A binder for the translation initiation factor eIF1 of Anaeramoeba flamelloides faces a mixed chemical problem. The site is rich in glutamate and aspartate, with methionine, phenylalanine and other nonpolar side chains among them. Charged groups need partners or water, while nonpolar ones favor burial, and a nanobody must satisfy both at close quarters.

Target sequence: MTDIQNLETYDPFEDVDQDTETKKTKTSVFQPIHLRVKTRRGKKKITTIENLSSEFDLKMMLKEMRKKFCCNGSIVNDERLGEVIQLSGDQREPVAEFLIQEEITTKRGIKIHGN

Starting nanobody: QVQLQESGGGLVQAGGSLRLSCAASERTDSIRATGWFRQAPGREREFLAQIRRLGINGYYAESVKDRTTISRDNAKNTVYLEMNNLNADDTGIYFCAARVTLGPSRYDYVPYWGQGTQVTVSS

Residues are numbered sequentially along each chain, without antibody numbering. Every structure here is computed, as is every verdict on whether binding rises, falls or holds. Mutations are always in the binder, and each design is built on and compared with the best so far, the incumbent.

## Design 1: All three CDRs

The first design is R32->N/R53->I/N57->Y/A97->F. In the starting binder, R32 hydrogen-bonds to the backbone of target Q101 and rests against E103, while R53 forms salt bridges with target E64 and E102. N57 grazes target E55, and A97 packs against target F13.

The combination is computed to be highly unfavorable. No reliable binding pose emerges, so there are no new contacts to interpret and no single mutation to blame.

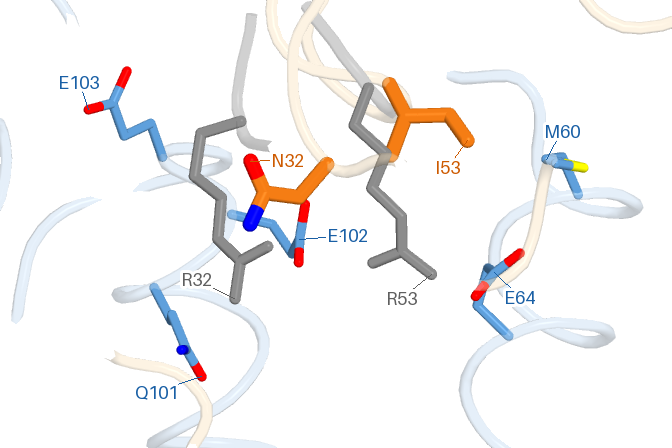
R53->I and R32->N near target M60, E64 and Q101 to E103, with old side chains gray, new ones orange and target residues blue. The close-ups each come from a single predicted structure, whose polar contacts are dashed; some don't hold up in repeat predictions, and the text doesn't count them.

## Design 2: Position 59

Y59->R replaces a CDR2 tyrosine that lies against target V16.

Predicted binding is essentially unchanged. The arginine only brushes target D17 and T20, suggesting that the tyrosine's packing matters little here.

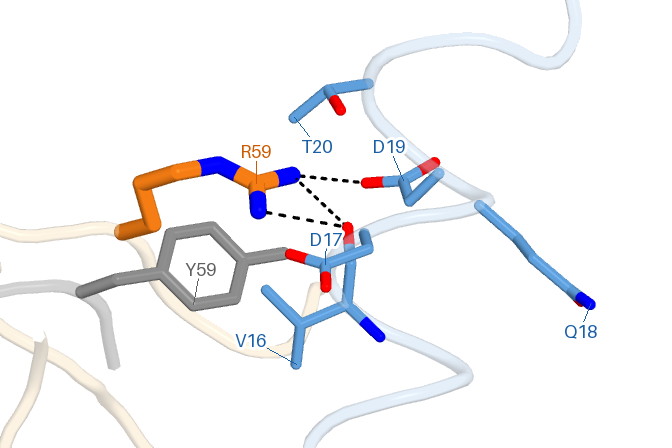
Y59->R beside target V16 to T20.

## Design 3: Position 53

R53->L removes the CDR2 arginine that pairs with target E64 and E102.

This design outperforms the incumbent in silico by a wide margin and takes its place. Leucine packs against target M60 and E64, and the pose shifts. Binder R32 gives up its hydrogen bond to target Q101 and pairs with E64. Binder D29 pairs with target K67, and binder R52 leaves target F56 while gaining a hydrogen bond to the E102 backbone. Leucine probably suits the methionine surface better, while another arginine takes over the charge pairing. Isoleucine here came with other mutations, so it cannot be compared directly.

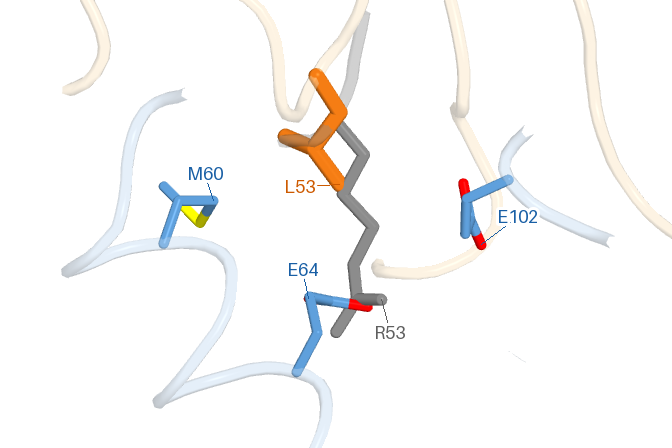
R53->L with target M60, E64 and E102.

## Design 4: Position 111

P111->T alters a CDR3 proline that sits against target P12.

The computed effect is neutral. Threonine covers the same residue, so either compact side chain seems adequate. Elsewhere, binder R27 approaches the like charge of target K67.

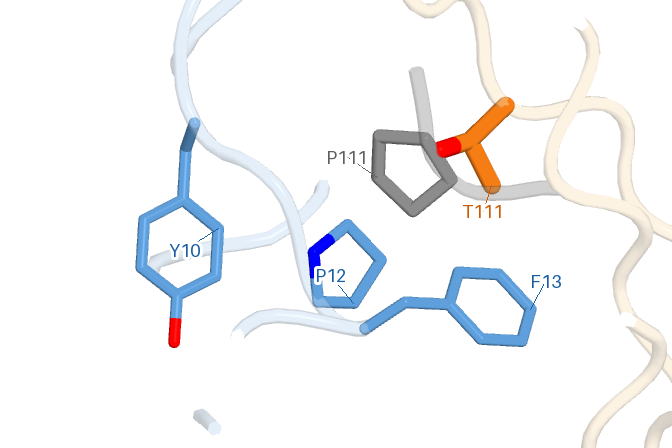
P111->T near target Y10, P12 and F13.

## Design 5: Positions 27, 56 and 103

In R27->T/I56->P/G103->D, the main contact at stake is I56, which packs along target E55, F56 and D57 and shares a backbone hydrogen bond with E55. Binder R27 has no lasting contact, and G103 skims target Q101.

The design is expected to hurt binding badly. Proline, which lacks an amide hydrogen, loses the bond to target E55. The pose moves, and binder L54 loses its backbone bond to target D57. T27 and D103 add no contacts. Disturbed backbone pairing may contribute, but the proline's share cannot be separated from the rest.

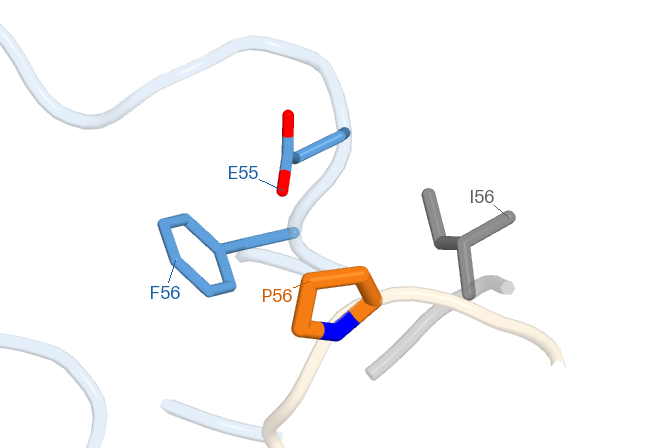
I56->P with target E55 and F56, the old binder overlaid on the new pose.

## Design 6: Positions 55, 56 and 105

G55->V/I56->V/S105->D changes a glycine that lightly touches target E55 to D57, the isoleucine bonded to target E55, and a serine with no regular partner.

The set is computed to be favorable and becomes the incumbent. V55 packs against target F56, V56 preserves the isoleucine's contacts, and D105 just reaches target Q101. Binder L54 also picks up target I104, and Y59 packs against target V16 and D19. Covering the phenylalanine while keeping the backbone bond is a plausible explanation, though no mutation is isolated.

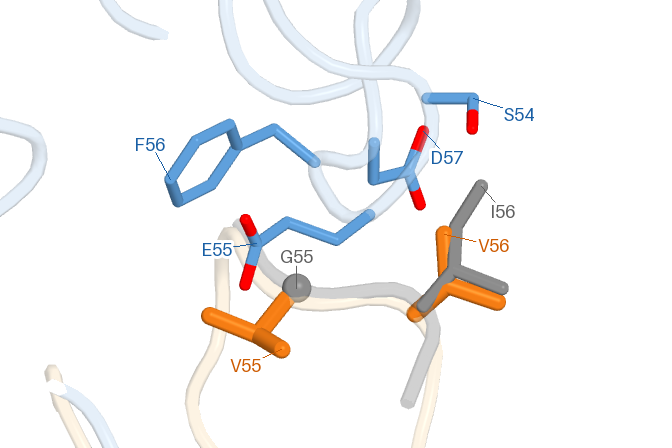
G55->V and I56->V along target S54 to D57.

## Design 7: Position 98

A98->L enlarges a CDR3 residue that makes only glancing contact with target F13.

In silico, the design ties with the incumbent. Leucine engages F13 no more than alanine does, so the extra bulk apparently buries nothing useful.

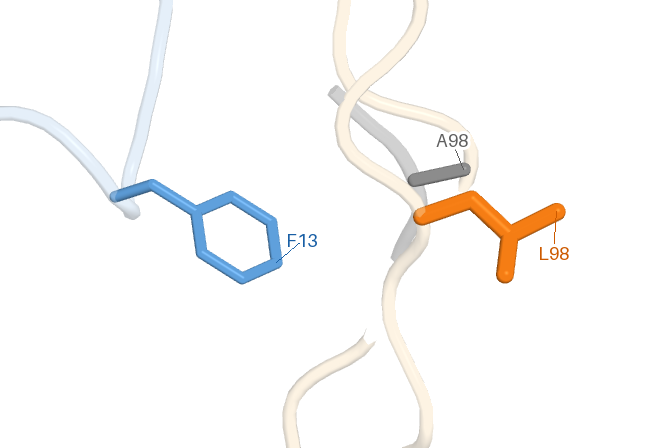
A98->L near target F13.

## Design 8: Position 56 and CDR3

V56->P/T101->R/P104->D/D105->G replaces the valine bonded to target E55 and three residues that graze target Q101, with P104 also close to target K68.

Computed binding holds about level, and the incumbent stays. P56 loses the backbone bond but still packs on target F56 and D57. R101 settles against target Q101, while D104 and G105 make no lasting contact. Proline at 56 is therefore tolerable in this setting, possibly because R101 compensates.

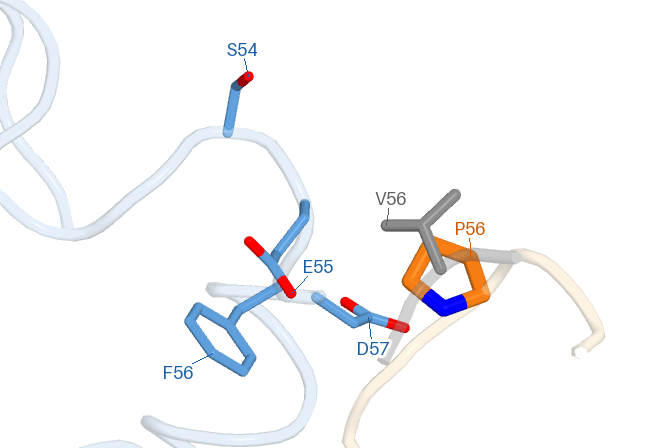
V56->P beside target S54 to D57.

## Design 9: Positions 55, 56 and 105 again

V55->G/V56->I/D105->G restores the original residues at 55 and 56 and removes an aspartate that skims target Q101. V55 has been covering target F56, with V56 lying along target E55 to D57.

This design underperforms in silico. I56 keeps the valine's contacts, but G55 hardly touches target F56, and G105 merely brushes target K68. New salt bridges, from binder R72 to target D57 and binder R99 to target D17, do not rescue it. Since D105->G also appears in the neutral design 8, lost packing at 55 is the likeliest cause.

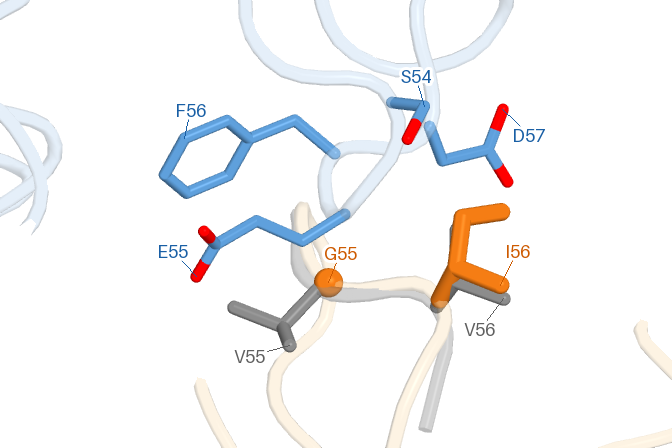
V55->G and V56->I along target S54 to D57.

## Design 10: Positions 52, 54 and 107

Next comes R52->S/L54->F/Y107->H. R52 hydrogen-bonds to the backbone of target E102 and E103. L54 nestles among target M60, M61, F98, E102 and I104, with a backbone bond to D57. Y107 lightly touches target Q101.

The computed result is strongly unfavorable. Serine loses the arginine's contacts. F54 keeps the backbone bond but trades target I104 for E64, which binder L53 no longer packs against, and H107 rests on target Q101. Both the missing hydrogen bonds and a poorer fit of the ring could be responsible.

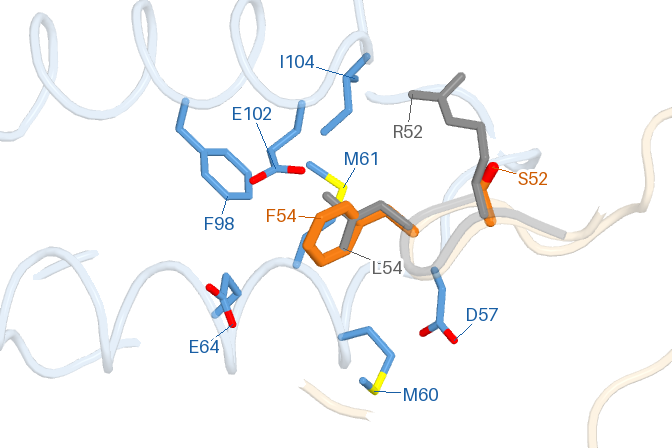
R52->S and L54->F with target D57, M60, M61, E64, F98, E102 and I104.

## Design 11: Positions 52, 59 and 111

R52->Q/Y59->K/P111->L changes the arginine that holds the target E102 and E103 backbone, a tyrosine contacting target V16 and D19, and a proline against target D11 and P12.

Binding is expected to suffer greatly. K59 gains a salt bridge to target D17 and L111 packs on target P12 and F13, but Q52 finds no stable partner. Other substitutions at 59 and 111 were neutral, so suspicion falls on 52, where glutamine lacks arginine's reach and charge.

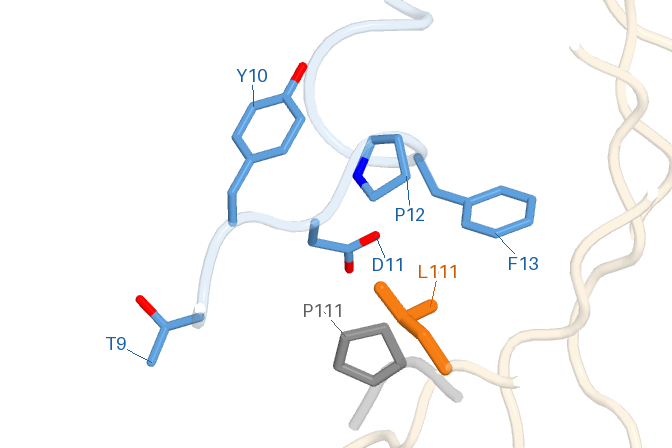
P111->L near target T9 to F13.

## Design 12: Positions 33, 52 and 54

A33->G/R52->Q/L54->F trims an alanine that packs against target F13. It also replaces the arginine bonded to the target backbone and the leucine seated among target M60, M61 and F98.

The design underperforms the incumbent in silico. G33 nearly loses target F13, Q52 is again unengaged, and F54 again exchanges target I104 for E64. Every design lacking R52 fares worse, which suggests it matters, although it is never mutated alone.

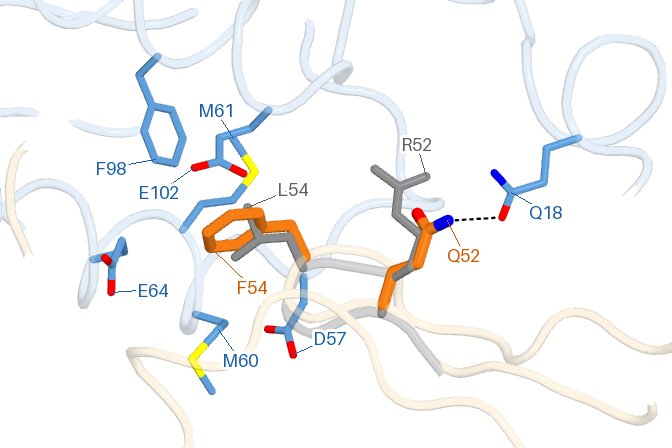
R52->Q and L54->F with target D57, M60, M61, E64, F98 and E102.

## Design 13: Position 30 and CDR3

In S30->L/T101->K/R106->S/P111->T, the serine has no persistent target contact, T101 and R106 graze target Q101, and P111 packs against target D11 and P12.

These mutations are expected to help, and all are carried forward. K101 forms a salt bridge with target E102, despite lying near the positive target K68. Binder D105 now pairs with K68 and makes a backbone hydrogen bond with target Q101, though binder D29 loses target K67. L30 and S106 make little or no contact, and T111 stays on target P12. The new charge network is the probable source of the gain, but no one mutation can claim it.

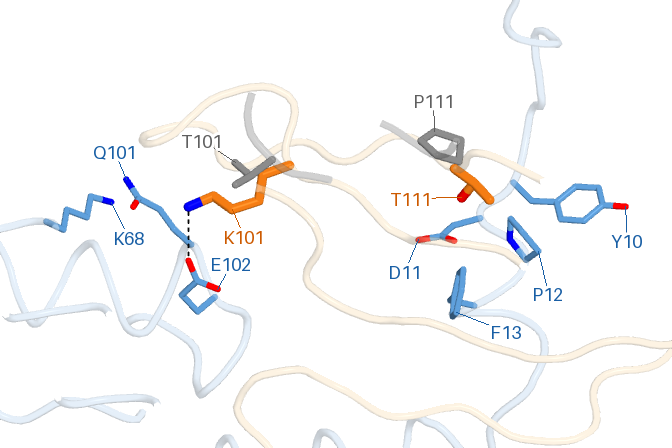
T101->K and P111->T with target Y10 to F13, K68, Q101 and E102.

## Design 14: Position 54

L54->D swaps in aspartate for the leucine surrounded by target M60, M61, F98, E102 and I104.

This single mutation is computed to be severely unfavorable, and no dependable pose remains. Most likely, a carboxylate is costly to bury in a largely nonpolar pocket flanked by acids.

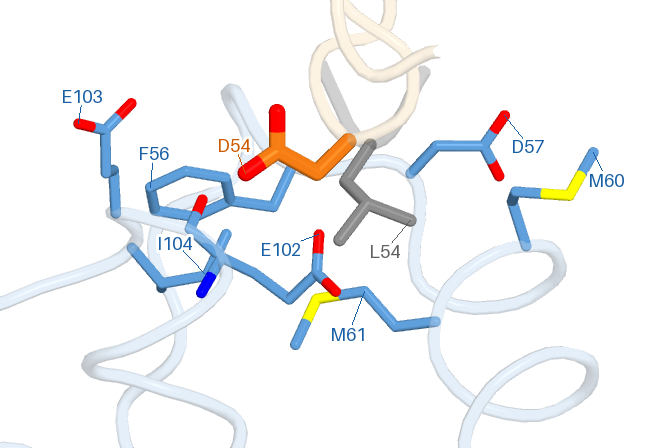
L54->D overlaid on the incumbent's pose, with target F56, D57, M60, M61 and E102 to I104.

## Design 15: Position 59 again

Y59->N shortens the side chain resting on target V16.

The prediction hardly moves. Asparagine only skims target V16 and D17, and binder F37 gains packing against target F13. As with arginine, position 59 appears permissive.

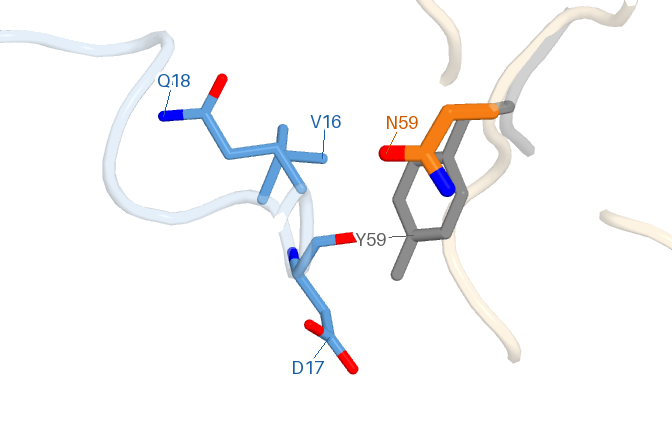
Y59->N beside target V16, D17 and Q18.

## Design 16: Position 105

D105->T replaces the aspartate that pairs with target K68 and makes a backbone hydrogen bond with target Q101.

The change is expected to hurt. Threonine keeps only slight contact with Q101, while binder Y107 and Y109 lose their packing against target I100 and E103, respectively. The salt bridge probably helps position CDR3, a role it did not yet have when glycine was tolerated in design 8.

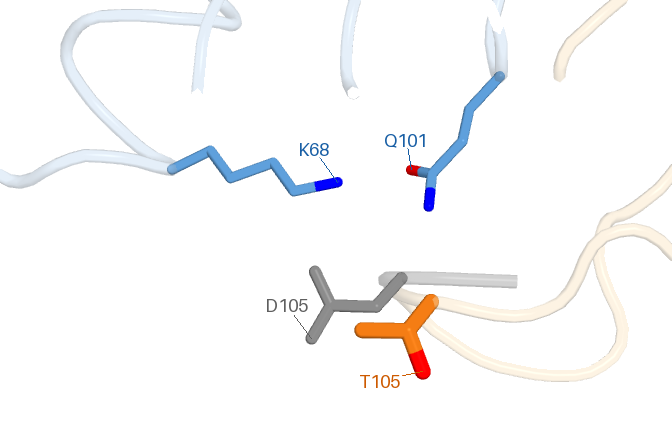
D105->T with target K68 and Q101.

## What the predictions favor

Design 13 is the overall best. It carries S30->L/R53->L/G55->V/I56->V/T101->K/S105->D/R106->S/P111->T, has a confidently modelled interface, and far outperforms the starting nanobody in silico.

Final sequence: QVQLQESGGGLVQAGGSLRLSCAASERTDLIRATGWFRQAPGREREFLAQIRLLVVNGYYAESVKDRTTISRDNAKNTVYLEMNNLNADDTGIYFCAARVKLGPDSYDYVTYWGQGTQVTVSS

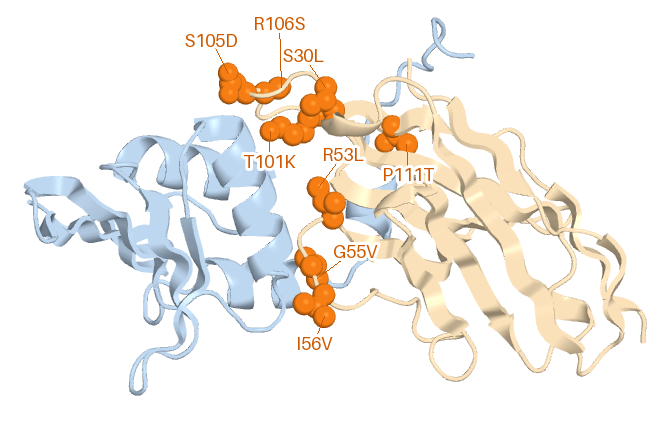
The final complex, with the target pale blue, the binder pale orange and side chains that differ from the start as orange spheres.

The predictions favor a nonpolar CDR2 core: leucine at 53 against target M60, leucine at 54 in the pocket of target M60, M61, F98 and I104, and probably valine at 55 over target F56. Position 56 accepts valine or isoleucine, both of which keep the backbone bond to target E55.

Around that core, they favor charges with specific partners. Binder R52 holds the backbone of target E102 and E103, binder R32 and K101 meet target glutamates, and binder D105 pairs with target K68. Binder F37, A97 and W113 cover target P12 and F13, although their individual importance is untested. Positions 59, 98 and 111 allow some variation without predicted gain.

The changes to avoid, by these predictions, are an acid at 54, a return to arginine at 53 and loss of the paired aspartate at 105. On less direct evidence, so are shorter, uncharged residues at 52, glycine at 55 and possibly phenylalanine at 54.